# Editing a nanobody against a zinc uptake regulator

The surface this nanobody covers combines a hydrophobic patch, a short strand and an acidic loop. It belongs to the Fur-family zinc uptake regulator of Propionispora vibrioides.

Target sequence: MNEIIAFLRKKDYRITVQRKAILESLVTCGQFFSAQQVFDNVKRTYQDISFDTIYRNLNLFSAFGLLQQIHLPKGDGSVFEITEEPHPHLICLRCGKIQCVDNTLVDLTVINEALWPGFTICRYSLEFYGYCSECRDAQRLSEERKETNVCI

Starting nanobody: QVQLQESGGGLVQAGGSLRVSCAASGRTSGRYPMAWFRQAPGKEREFLAAMFFDIIAKYGDSVRGRFTISRDYAKNSVDLQLDGLRPEDTAVYYCAAGLSFNGLSNPESVKYWGQGTQVTVSS

Folding the sequences together gives this model.
């Protein structure tokens, strides 16, 4: 944690006014936010900023462990979450609701260098796709039981 | 598992100041964003402030300009400076930690709660 902050400060001429503005805009977003939402927020102040600049900074912050990137189904892209501790997510295929999962429910210690020699793991993303109880119940009430997704 | 312990509560006269502190212990790896809430008798828990690392703070509407959150890495603690206190600030003040910084403003998204420290403001 302090290592990430110290790393950013050691690269002090890389903490531009734009990068600080991007960081500040993140806390005005909801819990889960897209690169487009960040772009729209920052563009109000920095009209010449490109979407690519926003996306590169979001990827940089993800690499430093400031953000967790969450992959949406069906090529809907990604959203981001400000977090210091990576954790899994449940994503509803019908309504898009995203729920955080306690990382203690997934034993990641079984994934290590002994099983994957020659590979160093820096970060991960783990998403479970399915149906929230509300959407599952609504499907039952609407009658037709035509499942379009194979569930486990 | 993380344990959160608040301290610094007490009795203070209206207009006064108080500093509440929260020490985190039992961490194994990773860090959690931390926040302060309060709960007055008969009311729901109210978000006061959250701190992301030591660089970004977020404040609830009711405390704008009066309360200041800060973080002390040497002590592994997060503090809330309470200034300009009024009788309606009387409450139990809770330290909180959770997985998502922006989610911390919602009590239902909090993963760990402290036991609370009583702040009482006399008129």
């Amino acid at each position: 944690m302090n290592e990430i902050i110290a790393f950013l400060r050691k690269k002090d001429y890389r903490i531009t006014v734009q990068r600080k503005a991007i960081l500040e805009s993140l806390v005005t977003c909801g819990q889960f936010f897209s690169a487009q939402q960040v772009f729209d927020n920052v563009k109000r102040t920095y009209q010449d900023i490109s979407f690519d600049t926003i996306y590169r900074n979001l990827n940089l912050f993800s690499a430093f462990g400031l953000l967790q990137q969450i992959h949406l189904p069906k090529g809907d892209g990604s959203v981001f979450e400000i977090t210091e501790e990576p954790h899994p997510h449940l994503i509803c295929l019908r309504c898009g609701k995203i729920q955080c999962v306690d990382n203690t429910l997934v034993d990641l210690t079984v994934i290590n260098e002994a099983l994957w020699p020659g590979f160093t793991i820096c970060r991960y993303s783990l998403e479970f796709y399915g149906y929230c109880s509300e959407c599952r119940d609504a499907q039952r009430l609407s009658e037709e039981r035509k499942e379009t997704n194979v569930c486990i | 598992q993380v344990q959160l312990q608040e301290s610094g509560g007490g009795l203070v006269q209206a207009g006064g100041s108080l500093r509440v502190s929260c020490a985190a212990s039992g961490r194994t790896s990773g860090r959690y964003p931390m926040a302060w809430f309060r709960q007055a008798p008969g009311k729901e828990r109210e978000f006061l402030a959250a701190m992301f690392f030591d660089i970004i703070a977020k404040y609830g509407d009711s405390v704008r300009g009066r309360f200041t959150i800060s973080r002390d890495y040497a002590k592994n603690s997060v503090d809330l400076q309470l200034d300009g206190l009024r009788p309606e600030d009387t409450a139990v003040y809770y330290c909180a930690a959770g997985l998502s910084f922006n989610g911390l403003s919602n009590p239902e998204s909090v993963k760990y709660w402290g036991q609370g420290t009583q702040v009482t403001v006399s008129s």

The structures and every effect on binding come from computer predictions, with nothing measured. Numbering runs sequentially along each chain, without an antibody scheme. Edited residues always belong to the binder, and the partners they touch belong to the target. Each trial modifies the working design, the best so far.

## Trial 1

We begin with Phe53Leu, Leu99Ala, Asn102Ala and Gly103Gln. In CDR2, Phe53 rests against Met1, Leu66 and Glu84. In CDR3, Leu99 contacts Thr83 and His87, Asn102 hydrogen-bonds to the backbone of Leu26, Cys29 and Gly30, and Gly103 grazes Gln31.

The calculation strongly disfavors this set and finds no reliable pose. Alanine cannot replace asparagine's side-chain hydrogen bonds, although no single edit can be blamed.

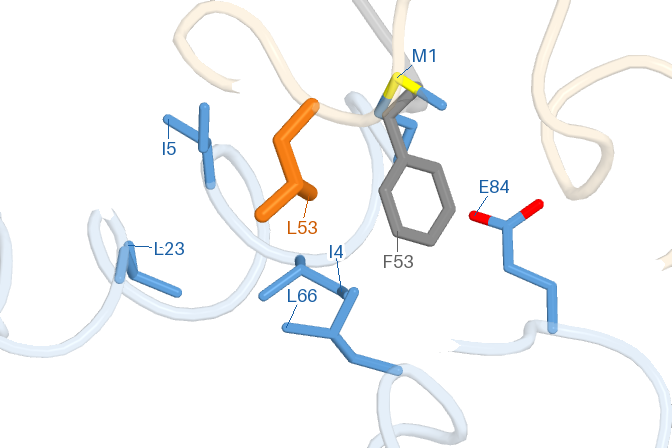
Phe53Leu near target Met1, Leu66 and Glu84, with old side chains gray, new ones orange and target residues blue. Each close-up shows one of several predicted models, with close polar atoms joined by dashes; only those that persist from model to model count as bonds in the text.

## Trial 2

Next come Ser29His, Phe52Met, Phe53Ile and Leu99Thr. Ser29 has no steady partner, Phe52 lies against Leu66, Ile82 and Glu84, and Phe53 and Leu99 have their starting contacts.

The modelled interaction gets much weaker, with no dependable placement. Removing both aromatic rings may leave the hydrophobic patch poorly covered.

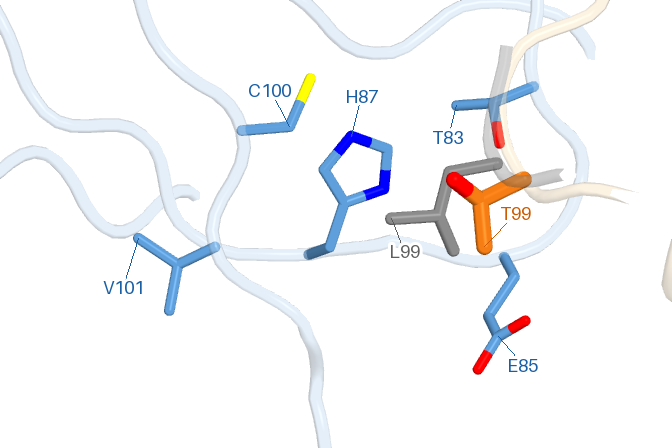
Leu99Thr near target Thr83, Glu85 and His87.

## Trial 3

Gly30Lys, Phe52Leu, Phe53Tyr and Ser100Arg change all three binding loops. Gly30 brushes Glu85, both phenylalanines meet Leu66 and Glu84, and Ser100 touches Gln31 and hydrogen-bonds to Glu81.

The combination is heavily disfavored by the calculation. Its pose is too uncertain to reveal a cause, though arginine may be too large for the serine's place.

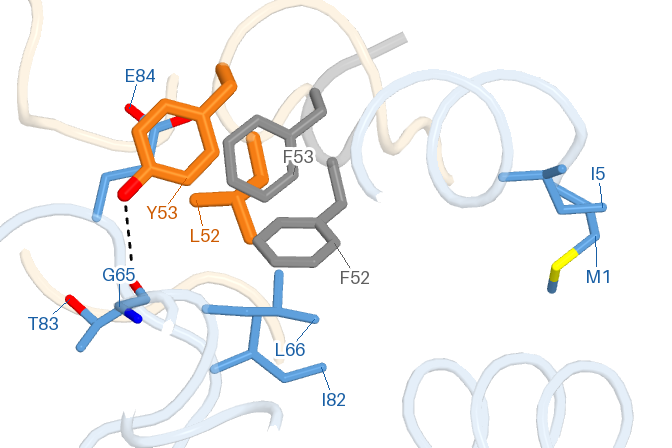
Phe53Tyr and Phe52Leu near target Leu66, Ile82 and Glu84.

## Trial 4

Ser100Gly removes just the small side chain that sits against Gln31 and bonds to Glu81.

The modelled interaction gets weaker. Glycine only skims Glu81, Ile82 and Thr83, and binder Pro33 and Phe53 lose contacts with target Glu84. The serine hydroxyl probably helps hold the loops in position.

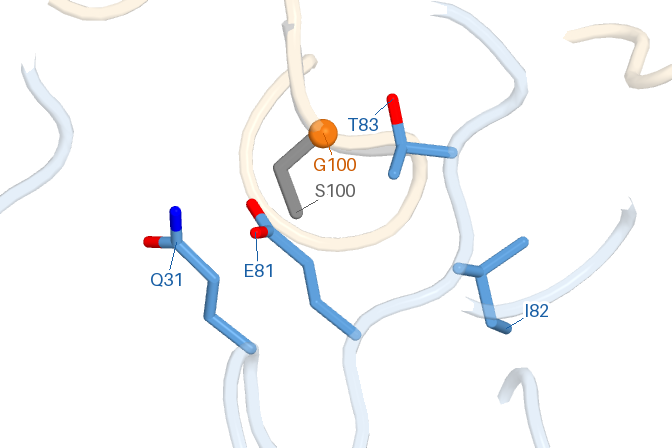
Ser100Gly near target Gln31 and Glu81.

## Trial 5

Ser100Met and Asn102Trp enlarge two polar residues, one bonded to Glu81 and the other to the backbone around Cys29.

Predicted binding falls sharply, and no convincing pose emerges. Extra bulk and lost hydrogen bonds could both contribute.

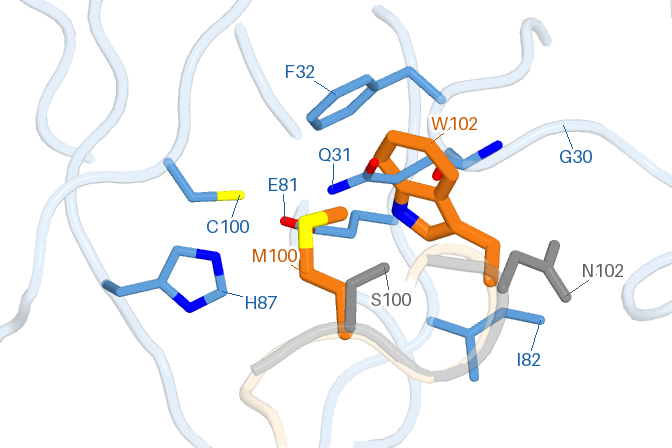
Asn102Trp and Ser100Met, overlaid on the earlier pose, near target Gly30, Gln31 and Glu81.

## Trial 6

Now we pair Arg31His with Leu99Met. Arg31, in CDR1, lightly touches Glu84 and Glu85. Leu99 leans on His87 while its backbone bonds to Thr83.

The modelled interaction is essentially unchanged, and the starting design stays. Histidine remains peripheral. Methionine keeps leucine's contacts and also reaches Cys100, Val101 and Asp102, so touching more residues need not help.

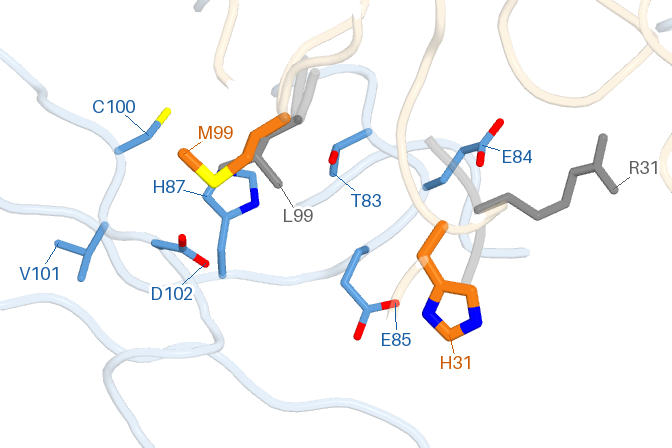
Leu99Met and Arg31His near target Glu84, His87 and Cys100.

## Trial 7

Phe53Ile replaces the ring against Met1, Leu66 and Glu84, while Asn102Gln lengthens the amide bonded to Leu26, Cys29 and Gly30.

The calculation disfavors the pair. Isoleucine retains only Leu66. Glutamine touches Gly30 and Gln31 but hydrogen-bonds only to Cys29, and binder Pro33, Ser100 and Phe101 also lose contacts. Asparagine's shorter reach may fit this backbone better, though the two edits cannot be separated.

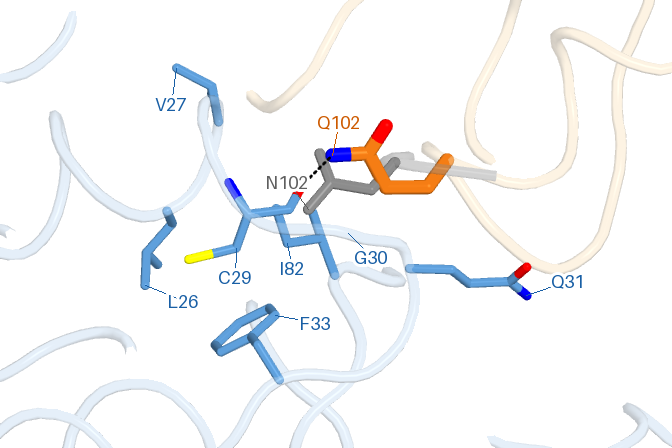
Asn102Gln near target Leu26, Cys29 and Gly30.

## Trial 8

Here we combine Arg31Tyr, Phe53Arg, Asp54Met and Phe101Val. Arg31 is marginal, Asp54 has no steady partner, and Phe53 covers Met1 and Leu66. Phe101 nestles against Val27 and Ile82, pairing backbone to backbone with the latter.

The result is a far weaker modelled interaction, without a trustworthy pose. Losing two rings from the hydrophobic surface is one plausible explanation.

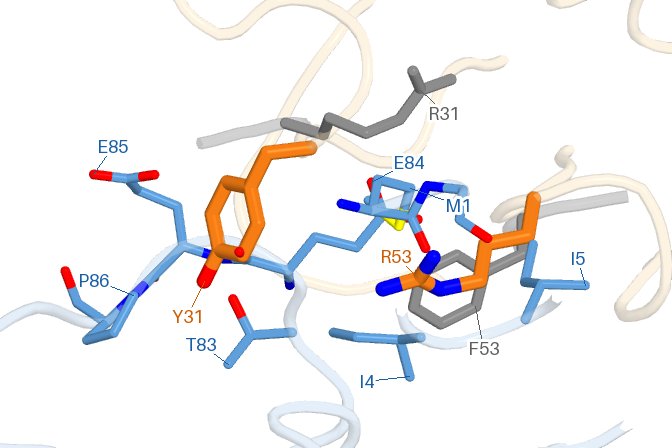
Arg31Tyr and Phe53Arg, overlaid on the earlier pose, near target Met1, Ile4 and Glu84.

## Trial 9

Phe52Lys puts a positive charge where a ring meets Leu66, Ile82 and Glu84.

This edit alone is strongly disfavored by the calculation, which no longer settles on a pose. Despite the nearby glutamate, the site probably needs a broad nonpolar face against the leucine and isoleucine.

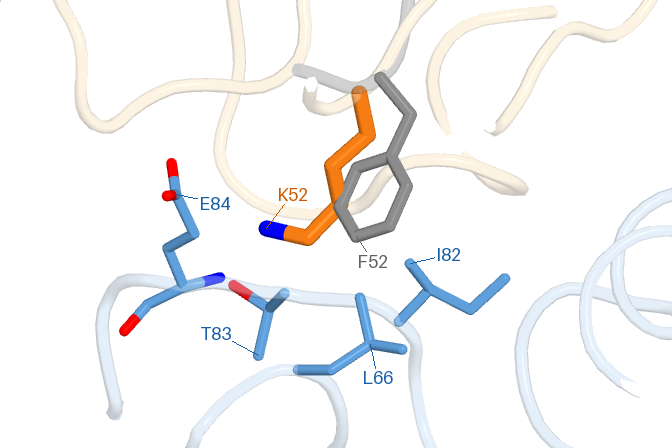
Phe52Lys near target Leu66, Ile82 and Glu84.

## Trial 10

Ile56Leu moves the branch point of a CDR2 side chain that touches Leu23 and Val27, both in a target helix.

The modelled interaction gets stronger, and this becomes the working design. Leucine keeps Val27 and exchanges Leu23 for Ile4. With size and hydrophobicity conserved, a better shape match is the likely reason.

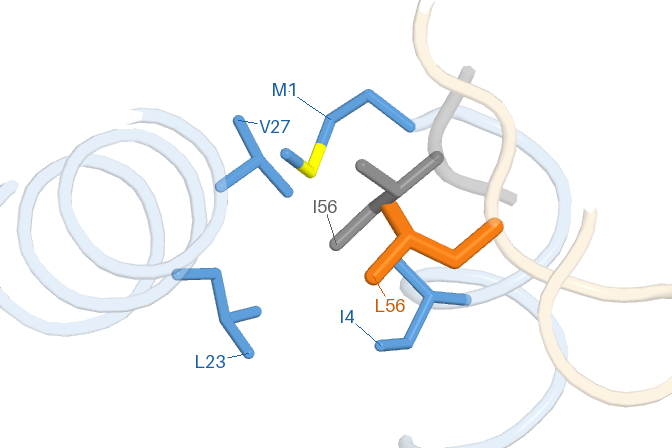
Ile56Leu near target Ile4, Leu23 and Val27.

## Trial 11

To that design we add Pro33Asn, Leu99Thr, Ser100Arg and Ser109Asp. Pro33 touches Glu84, Leu99 meets Thr83 and His87, Ser100 bonds to Glu81, and Ser109 grazes Gln31.

Predicted binding is much weaker, and the placement is unresolved. Losing the serine at 100 may again matter, but the other edits obscure the cause.

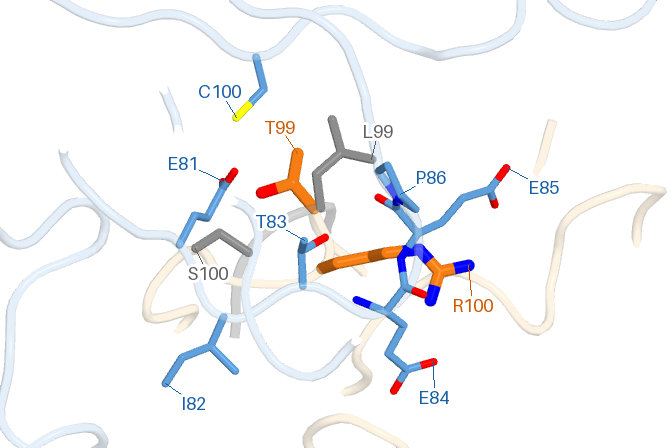
Ser100Arg and Leu99Thr, overlaid on the earlier pose, near target Glu81, Thr83 and Glu84.

## Trial 12

Tyr32Arg changes a CDR1 residue that makes only glancing contact with Glu84 and Asp102.

The calculation disfavors it by a wide margin. Arginine forms a salt bridge to Glu85, and binder Phe53 and Asp54 gain contacts near the target's N-terminus. However, target Glu84 loses its packing with binder Pro33, its hydrogen bond with Phe53 and its salt bridge with Arg71. The new charge pair seems to come at the expense of that network.

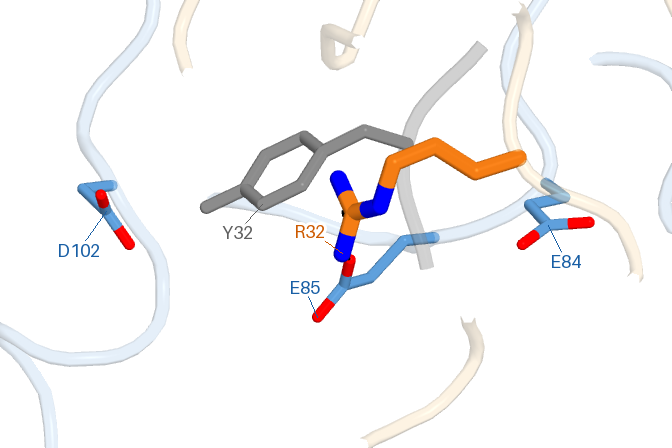
Tyr32Arg near target Glu84, Glu85 and Asp102.

## Trial 13

Leu99Val shortens the residue that lies on His87 and bonds through its backbone to Thr83.

The modelled interaction weakens greatly. Yet valine keeps both contacts and adds Cys100, so the contacts do not explain this result.

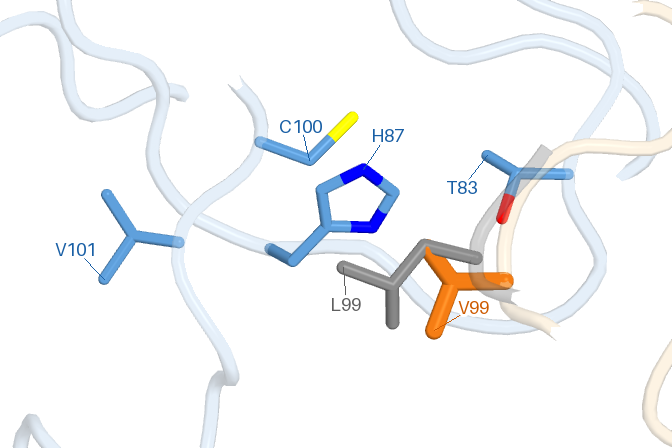
Leu99Val near target Thr83, His87 and Cys100.

## Trial 14

Pro33Ala, Phe53Leu, Leu56Phe and Leu99Pro come together. Pro33 and Phe53 both contact Glu84, Leu56 meets Ile4 and Val27, and Leu99 meets Thr83 and His87.

Predicted binding drops steeply. Alanine has no steady partner, Leu53 touches Glu84 without the hydrogen bond, and Phe56 trades Ile4 for Ile82. Pro99 preserves leucine's contacts. A looser hold on target Glu84 may contribute.

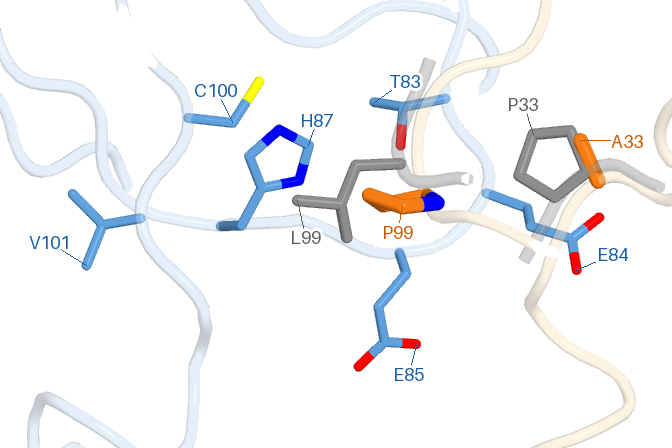
Leu99Pro and Pro33Ala near target Thr83, Glu84 and His87.

## Trial 15

Lys58Glu reverses the charge of a CDR2 residue that just brushes Val27.

The calculation strongly disfavors the reversal and yields no reliable pose. So light a contact explains little, although repulsion from this acidic surface is possible.

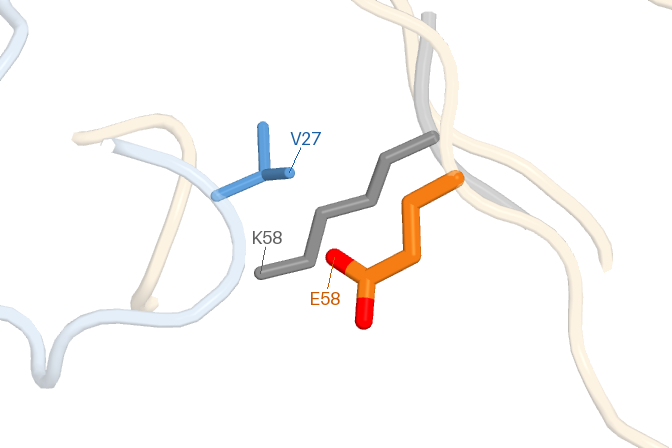
Lys58Glu beside target Val27.

## Trial 16

Tyr32Arg returns, accompanied by Pro33Ile. Tyr32 skims Glu84 and Asp102, while Pro33 rests on Glu84.

The pair is favored by the calculation and joins the working design. The pose shifts. Arg32 hydrogen-bonds to the backbone of Gly65, Thr83 and Glu84, Ile33 lies against Thr83 and Glu84, and both bond to Glu84 through their own backbones. Binder Leu99 also pairs with the Glu84 backbone, Leu56 gains Glu24 and Ser100 bonds to Gln31, while Phe52 and Phe53 give up contacts with the acidic loop.

Replacing proline frees a backbone NH and may let arginine settle differently than it does alone. Pro33Ile is never tested separately, so the credit belongs to the pair.

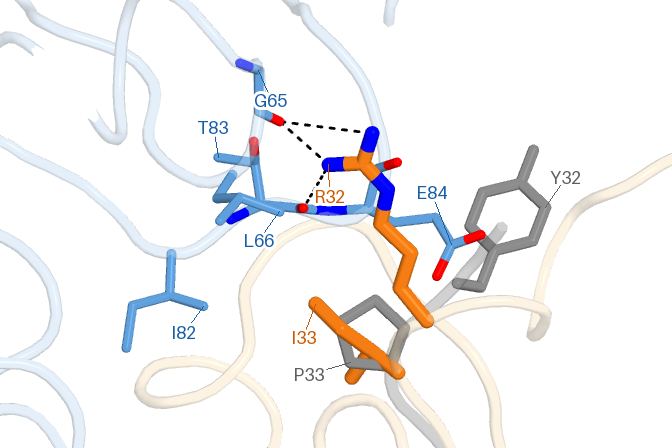
Tyr32Arg and Pro33Ile near target Gly65, Thr83 and Glu84, with the previous binder superimposed on the variant's pose.

## Trial 17

We turn to Gly30Val, Leu99Pro, Ser105Ile and Ser109Asn. Gly30 grazes Glu84, and neither serine has a steady partner. Leu99 now touches Glu85 and His87 and pairs with the Glu84 backbone.

The modelled interaction strengthens, and all four edits are kept. Pro99 retains only the backbone bond, Val30 and Asn109 remain marginal, and Ile105 has no steady contact. Binder Lys58 gains a hydrogen bond to the Val27 backbone, while Leu56 and Ser100 lose their newest contacts. Proline might stiffen CDR3, but the contacts do not clearly explain the gain.

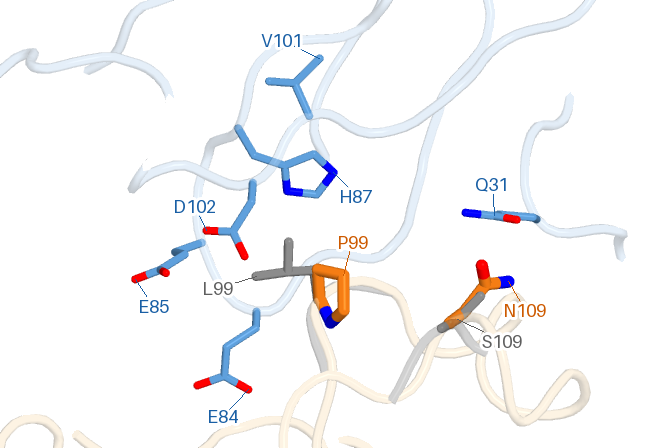
Leu99Pro and Ser109Asn near target Gln31, Glu84 and His87.

## What the predictions favor

The best design overall carries Gly30Val, Tyr32Arg, Pro33Ile, Ile56Leu, Leu99Pro, Ser105Ile and Ser109Asn. Its interface is confidently modelled, and its predicted binding is far stronger than at the start.

Final nanobody: QVQLQESGGGLVQAGGSLRVSCAASGRTSVRRIMAWFRQAPGKEREFLAAMFFDILAKYGDSVRGRFTISRDYAKNSVDLQLDGLRPEDTAVYYCAAGPSFNGLINPENVKYWGQGTQVTVSS

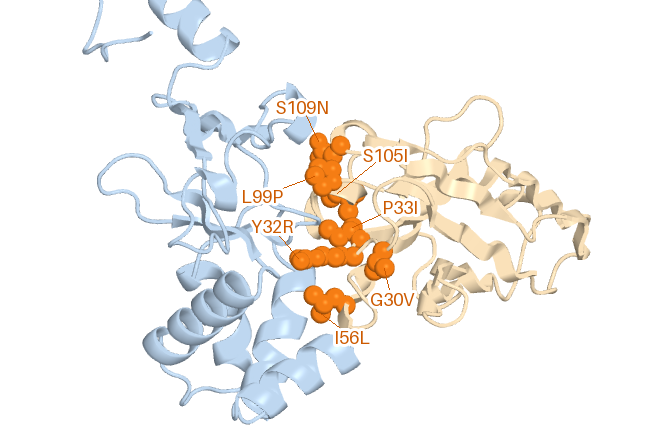
The final complex, with the target pale blue, the binder pale orange and changed side chains as orange spheres.

The predictions favor nonpolar cover for target Ile4, Val27, Leu66 and Ile82, supplied by binder Phe52, Phe53, Leu56 and Phe101. Beside these, small polar side chains fit: binder Ser100 for target Glu81, and binder Asn102 for the backbone of Leu26, Cys29 and Gly30.

Target Glu84 is the polar hub. It takes a salt bridge from binder Arg31 and backbone hydrogen bonds from Arg32, Ile33 and Pro99. Binder Lys58 bonds to target Val27, and binder Lys111 pairs with target Asp102.

On the binder, the calculations argue against lysine at 52, glutamate at 58, valine at 99, glycine at 100 and arginine at 32 while proline remains at 33. Bulky replacements at 100 and 102 also look risky, though they appear only in combinations. Above all, the predictions favor edits that keep the hydrophobic patch covered and Glu84 held.